Mutational analysis of a nanobody against a Clostridium sigma-70 region 2 protein

Target, an RNA polymerase sigma-70 region 2 domain-containing protein from Clostridium (possibly a single domain of it): MLENINEQVMIIKNDKERVSLFINEYKQFIIAYCNKSLKRYIDINNDDEYSIALMAFYESIKSYDISKGSFFSYAQRVIKFRLIDYYRKNKTLLNEKSIEEDKENKDKFF

Starting nanobody (VHH): QVQLQESGGGLVQAGGSLRLSCAASGNSSDLSFLGWYRQAPGKEREFVAAISDDGVELYADSVKGRFTISRDNAKNTVYLQMNSLKPEDTAVYYCASSYPRYWGQGTQVTVSS

Folding the sequences together gives this model.
């Protein structure tokens, strides 16, 4: 049977073991979105951005509900927000890494 | 400011086990995700495992099934149980917070064949 990812997240979000398995299953989604957002290949062994994105993906699972739309679209927005916030607090890294910090007004949440 | 102190490293034969500890201090909001990284001589530091304050565990593929991360929130201490150790696990192991990022000073693990 096809299973809706949005509903799967709602079912698992309070089961820590299932959340761990879900995050591990979708590691490649997290990596792919980081690569896209940063416009470079991240090194999951060496880049802080990967651990920030893992934390953001976890936060997305915990805070998700159907009113947020598609889970993966929601998770991408949370990951992007955390990456932008990370670079803002680490200004030296902004000179060496590409991210669209000034695109769209962040102060206006959807 | 987060402070992180690792302990429990040492020399062990291949196939053996070690348990690392990381005592963390700081604002509880800064300690929500803690983890372990390792750096072998001549290599870049690599991710090993992480655990949220809610108990969600994440592992690198190279250690999955052999290493177990755990956490005692009352003591702000994170543990890494390392079983079935291989010579390629030889490294300095660092405890780290994720956001903001802080590093411990590291503990040496040496696995002899």
């Amino acid at each position: 049977m096809l299973e809706n990812i949005n509903e799967q997240v709602m079912i698992i979000k309070n089961d820590k073991e299932r959340v761990s398995l879900f995050i591990n299953e979708y590691k490649q989604f997290i990596i792919a979105y980081c690569n896209k957002s940063l416009k470079r290949y991240i090194d999951i062994n060496n880049d802080d951005e990967y651990s920030i994105a893992l934390m953001a993906f976890y936060e997305s699972i915990k805070s998700y509900d159907i009113s947020k739309g598609s889970f993966f679209s929601y998770a991408q927005r949370v990951i992007k927000f955390r990456l932008i916030d990370y670079y803002r607090k680490n200004k030296t890294l902004l000179n060496e890494k590409s991210i669209e910090e000034d695109k769209e007004n962040k102060d206006k949440f959807f | 400011q987060v402070q992180l102190q690792e302990s429990g490293g040492g020399l062990v034969q291949a196939g053996g086990s070690l348990r690392l500890s990381c005592a963390a201090s700081g604002n509880s909001s800064d300690l929500s995700f803690l983890g372990w990284y390792r750096q072998a001589p001549g290599k870049e530091r690599e991710f090993v495992a992480a655990i949220s304050d809610d108990g969600v565990e994440l592992y690198a593929d190279s250690v999955k099934g052999r290493f177990t991360i755990s956490r005692d929130n009352a003591k702000n201490t994170v543990y890494l149980q390392m079983n079935s150790l291989k010579p390629e696990d030889t490294a300095v192991y660092y405890c780290a917070s994720s956001y903001p990022r802080y590093w411990g000073q590291g503990t040496q693990v040496t696995v002899s064949s």

The site was mostly helical. Binder Phe33 in CDR1 lay against target Met55 and Tyr58, while CDR2 covered target Lys16, Val19, Ser20, Ile23, Leu54, Tyr58 and Lys62. CDR3 reached target Asp48, Ser51, Met55, Asp85 and Tyr86, and the framework met the target loop around Asn45. Residues are numbered sequentially along each chain, not by an antibody scheme.

All structures and binding outcomes here were computed, and none was measured. Each mutant was made from, and compared with, the best design so far, called the template.

(1) G55D left predicted binding about unchanged. Binder Gly55 in CDR2 had only grazed target Lys16, whereas aspartate rested against it, and binder Ser52 gained a hydrogen bond to target Tyr58. Pairing opposite charges brought no evident benefit, and the starting design remained the template.

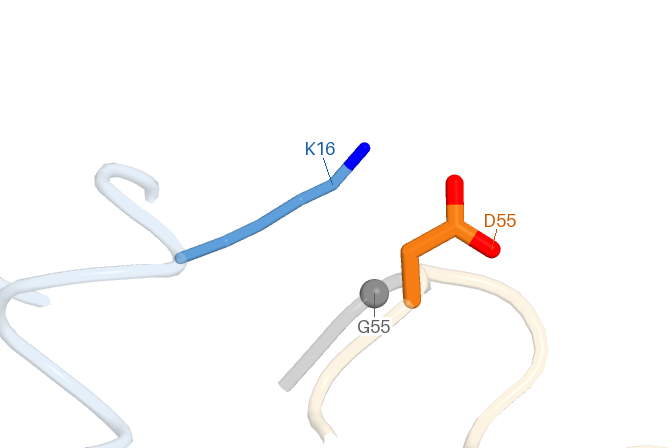
G55D beside target Lys16, with the old side chain in gray, the new one in orange and the target in blue. Each close-up shows one of several predicted models, with close polar atoms joined by dashes; a bond that most other predictions lack is treated as absent in the text.

(2) V56F was predicted to bind far more tightly and became the template. Binder Val56 had contacted target Lys16, Val19, Ser20 and Tyr58; phenylalanine kept these and also reached Ile23. Binder Leu58 gained contact with target Met55. The larger ring probably filled this mostly nonpolar patch better, outweighing losses that included the hydrogen bond from the binder Glu57 backbone to target Ser20.

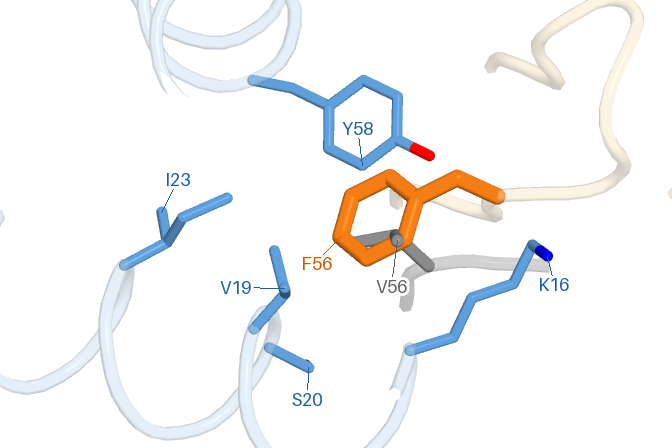
V56F among target Lys16, Val19, Ser20, Ile23 and Tyr58.

(3) G55R came out ahead in the prediction and joined V56F in the template. Arginine, like glycine, only brushed target Lys16, and no contact changed elsewhere. The contacts did not explain the gain.

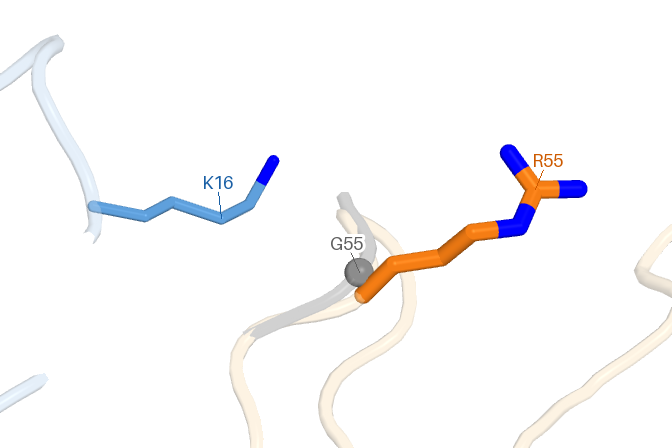
G55R beside target Lys16.

(4) A50V was a poorer predicted binder and was dropped. Binder Ala50 in CDR2 had scarcely reached target Met55, whereas valine sat against it. Binder Phe33 gained contact with target Glu59, but packing of binder Asp54 on target Tyr58 and of binder Leu58 on target Met55 disappeared, as did a hydrogen bond from binder Tyr37 to target Asp48. The added bulk may have displaced its neighbors.

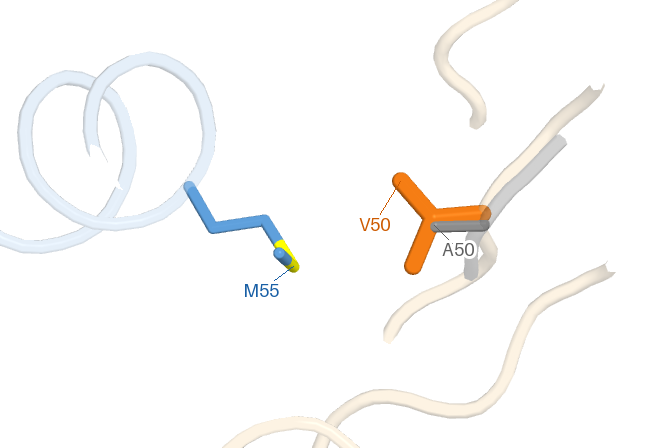
A50V beside target Met55.

(5) F33N was predicted to bind more weakly and was not kept. Binder Phe33 had spanned target Met55 and Tyr58, but asparagine reached only Met55. Despite some gains elsewhere, binder Tyr99 lost its contact with target Met55 and its hydrogen bond to the target Ala56 backbone. A small polar side chain probably could not replace the ring against methionine and tyrosine.

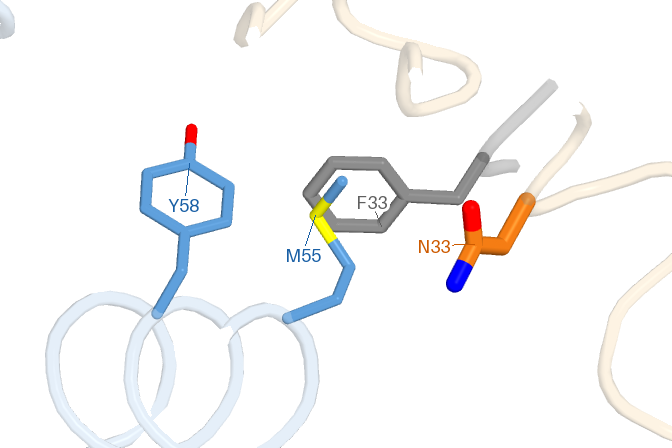
F33N with target Met55 and Tyr58.

(6) S52T fell far behind in the prediction and was discarded. Binder Ser52 had made only glancing contact with target Tyr58. The mutant could not be placed reliably on the target, leaving no contacts to interpret. Threonine's extra methyl group may have disturbed the shape of CDR2.

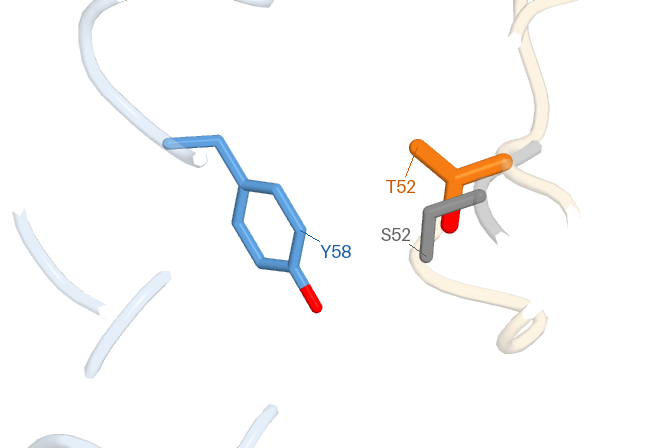
S52T beside target Tyr58.

(7) F56L was predicted to bind far worse, so the template kept Phe56. Leucine still touched target Lys16, Val19, Ser20 and Tyr58 but missed Ile23. The binder shifted on the target, and its Phe33 lost target Tyr58 while its Tyr37 lost the hydrogen bond to target Asp48. Hydrophobicity without the ring's reach appeared insufficient.

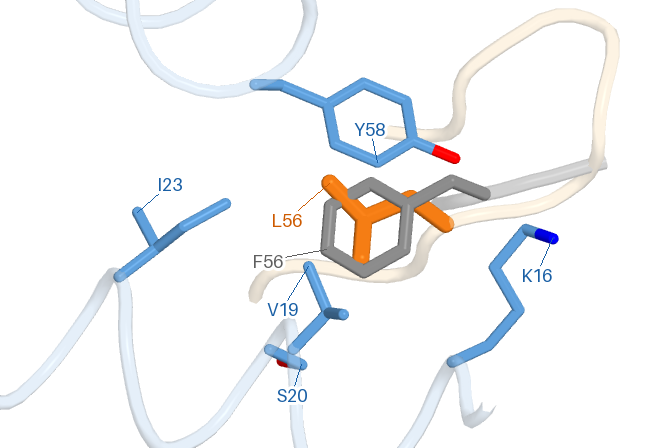
F56L among target Lys16, Val19, Ser20, Ile23 and Tyr58.

(8) R55Q came out about level in the prediction, and Arg55 stayed. Glutamine skimmed target Lys16 just as arginine had. Since a neutral side chain did about as well, the earlier gain at this position probably did not depend on positive charge.

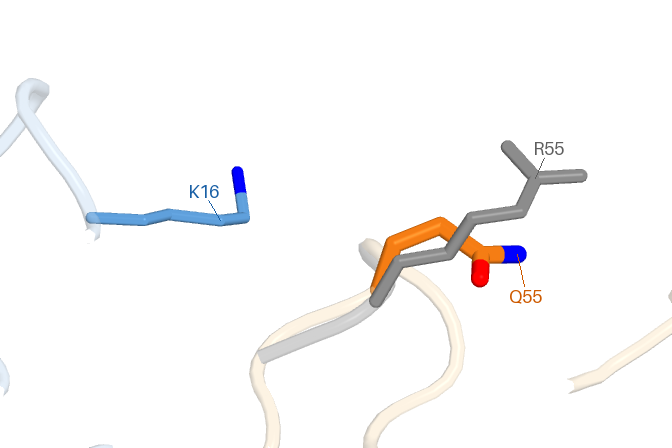
R55Q beside target Lys16.

(9) D54S was a far poorer predicted binder and was dropped. Binder Asp54 in CDR2 had formed a backbone hydrogen bond to target Lys16, packed against and hydrogen-bonded to target Tyr58, and made a salt bridge with target Lys62. The mutant yielded no dependable binding geometry. Serine, shorter and uncharged, presumably could not sustain this network.

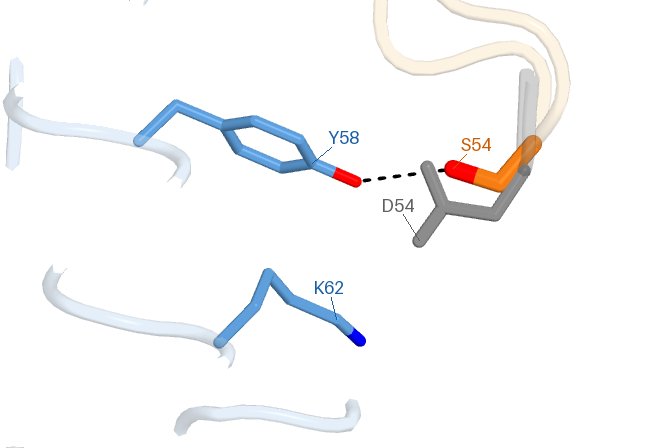
D54S with target Tyr58 and Lys62.

(10) P100L was predicted to bind better and was carried forward with V56F+G55R. Binder Pro100 in CDR3 had rested on target Lys89; leucine instead lay against target Asp48, Ile52 and Tyr86. Neighboring binder Tyr99 gained contact with target Ala56 and exchanged a hydrogen bond to the target backbone at Ile52 for one at Met55. Covering the nonpolar surfaces of Ile52 and Tyr86, perhaps helped by a freer loop, seemed to outweigh the lost contacts of binder Tyr37 with target Asp48 and binder Leu58 with target Met55.

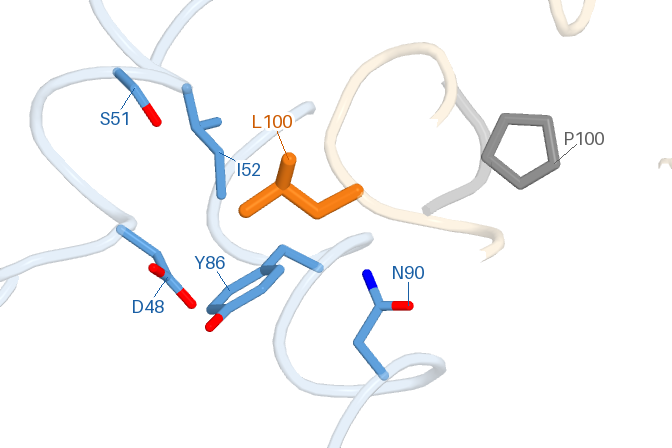
P100L, with the old binder laid onto the new pose, among target Asp48, Ser51, Ile52, Tyr86 and Asn90.

(11) F56I came out behind in the prediction and was not kept. Isoleucine retained target Lys16, Val19 and Tyr58 but lost Ser20 and Ile23, while binder Ser52 gained contact with target Tyr58. Valine, leucine and isoleucine had all missed target Ile23, suggesting that fuller coverage of this patch underlay phenylalanine's advantage.

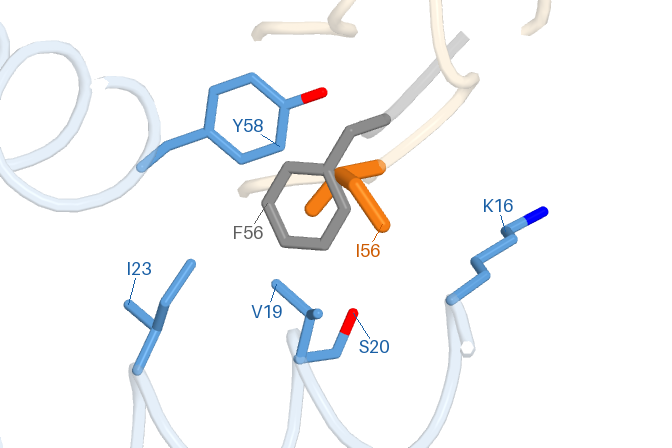
F56I among target Lys16, Val19, Ser20, Ile23 and Tyr58.

(12) Y102T made no appreciable difference to predicted binding, and the template stood. Neither tyrosine nor threonine at this CDR3 position touched the target consistently, which probably explained why the ring was dispensable.

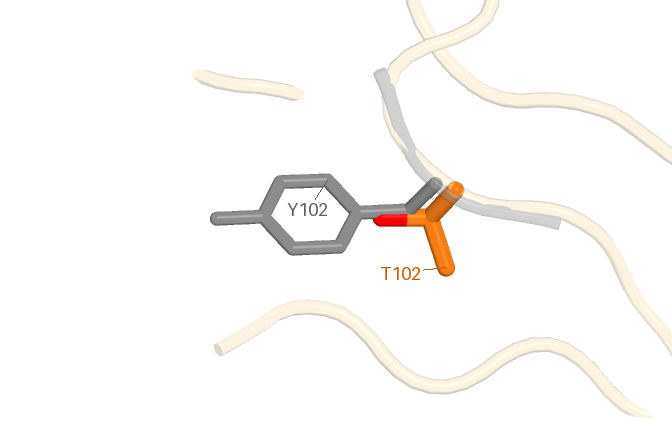
Y102T, with no target residue near enough to be drawn.

(13) R55H was predicted to bind about as well as the template, which was retained. Histidine, like arginine, made marginal contact with target Lys16, and binder Arg45 gained a backbone hydrogen bond to target Asn46. The position appeared to tolerate quite different side chains.

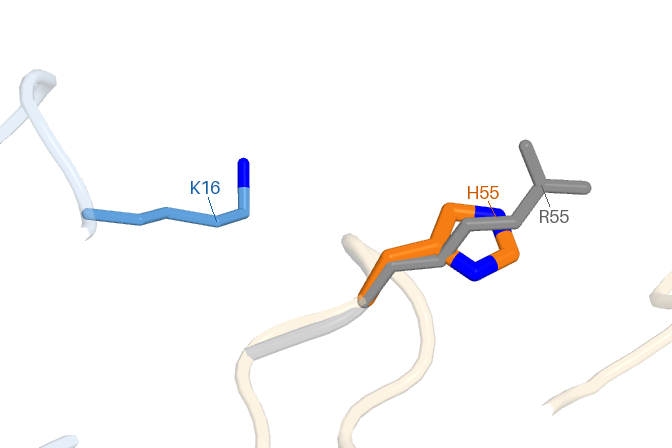
R55H beside target Lys16.

(14) F33L was predicted to bind far more weakly and was discarded. Leucine kept target Met55 but lost Tyr58. Binder Asp54 also stopped packing against that tyrosine, and new contacts to it from binder Ser52 did not compensate. Polar and aliphatic replacements had both lost target Tyr58, suggesting that the aromatic ring itself mattered.

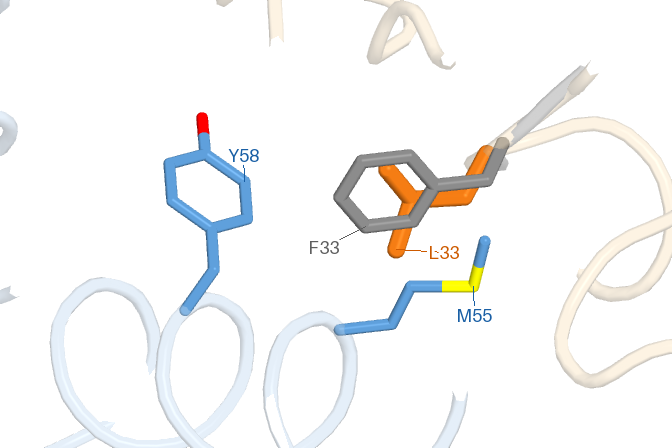
F33L with target Met55 and Tyr58.

(15) D54Y came out far behind in the prediction and was dropped. Tyrosine leaned on target Lys62 without the salt bridge and lost aspartate's hydrogen bonds to target Lys16 and Tyr58. Binder Phe56 lost target Lys16, and binder Lys64 came near the like-charged target Lys27. The bulky neutral ring probably fitted poorly in a site suited to a compact carboxylate.

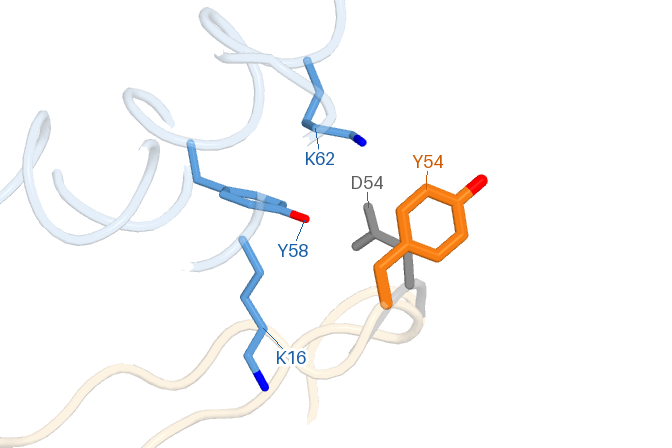
D54Y with target Lys16, Tyr58 and Lys62.

(16) D54W was a much poorer predicted binder and was not kept. Tryptophan spread over target Asn14, Lys16 and Tyr58 but reproduced neither aspartate's hydrogen bonds nor its salt bridge. Binder Phe56 again lost target Lys16, and binder Lys64 again approached target Lys27. Broader packing apparently could not replace the polar interactions.

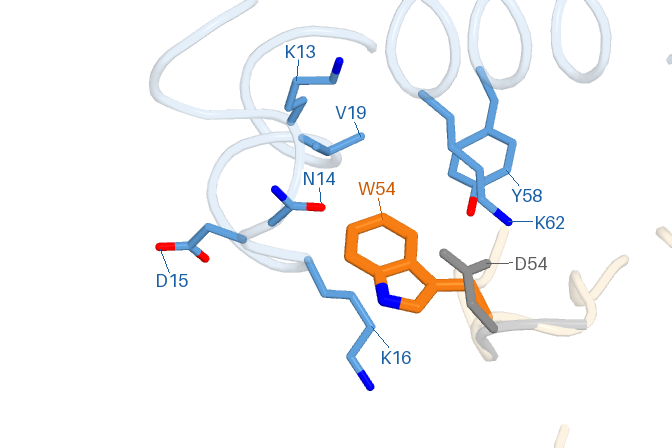
D54W among target Lys13, Asn14, Asp15, Lys16, Val19, Tyr58 and Lys62.

(17) D54N was predicted to bind worse, so the template kept Asp54. Asparagine preserved the hydrogen bonds to target Lys16 and Tyr58 but lost the packing against Tyr58 and the salt bridge with target Lys62. The penalty was smaller than with serine, tyrosine or tryptophan, suggesting that shape and hydrogen bonding supplied part of aspartate's value and that its charge added more.

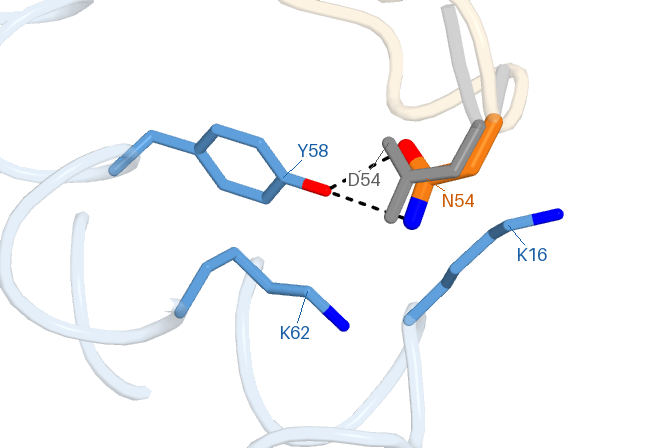
D54N with target Lys16, Tyr58 and Lys62.

The best design overall was G55R+V56F+P100L. It was predicted to bind far better than the starting nanobody, and its interface was modelled with confidence.

Final sequence: QVQLQESGGGLVQAGGSLRLSCAASGNSSDLSFLGWYRQAPGKEREFVAAISDDRFELYADSVKGRFTISRDNAKNTVYLQMNSLKPEDTAVYYCASSYLRYWGQGTQVTVSS

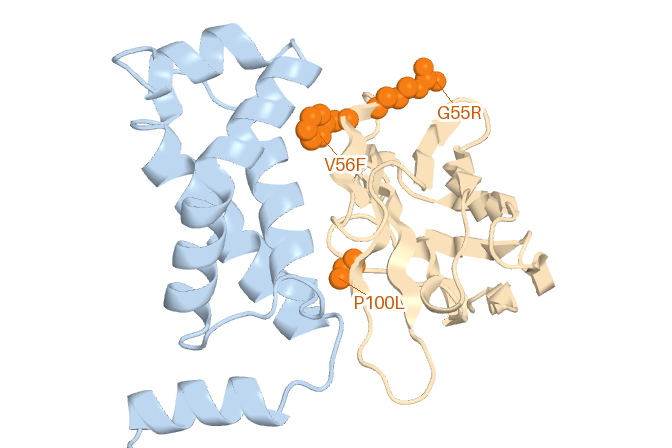
The whole final complex, with the target in pale blue, the binder in pale orange and the G55R+V56F+P100L side chains as orange spheres.

The predictions favored a binder that surrounded target Tyr58 with aromatic and polar contacts. At binder position 33 they preferred phenylalanine, spanning target Met55 and Tyr58, and at 56 another phenylalanine, extending across target Val19 to Ile23. At binder position 54 they preferred aspartate, a short acid able to hydrogen-bond to target Tyr58 and pair with target Lys62. In CDR3 they favored leucine over proline at 100, against target Ile52 and Tyr86. Binder Tyr99 contacted the target helix from Ile52 to Glu59, although it was never varied.

Binder position 55 did better with arginine than glycine, with glutamine and histidine about equal to arginine, and position 102 tolerated threonine. The predictions argued against replacing the rings at binder positions 33 and 56 with smaller side chains, removing the carboxylate at 54, or introducing beta-branched residues at 50 and 52.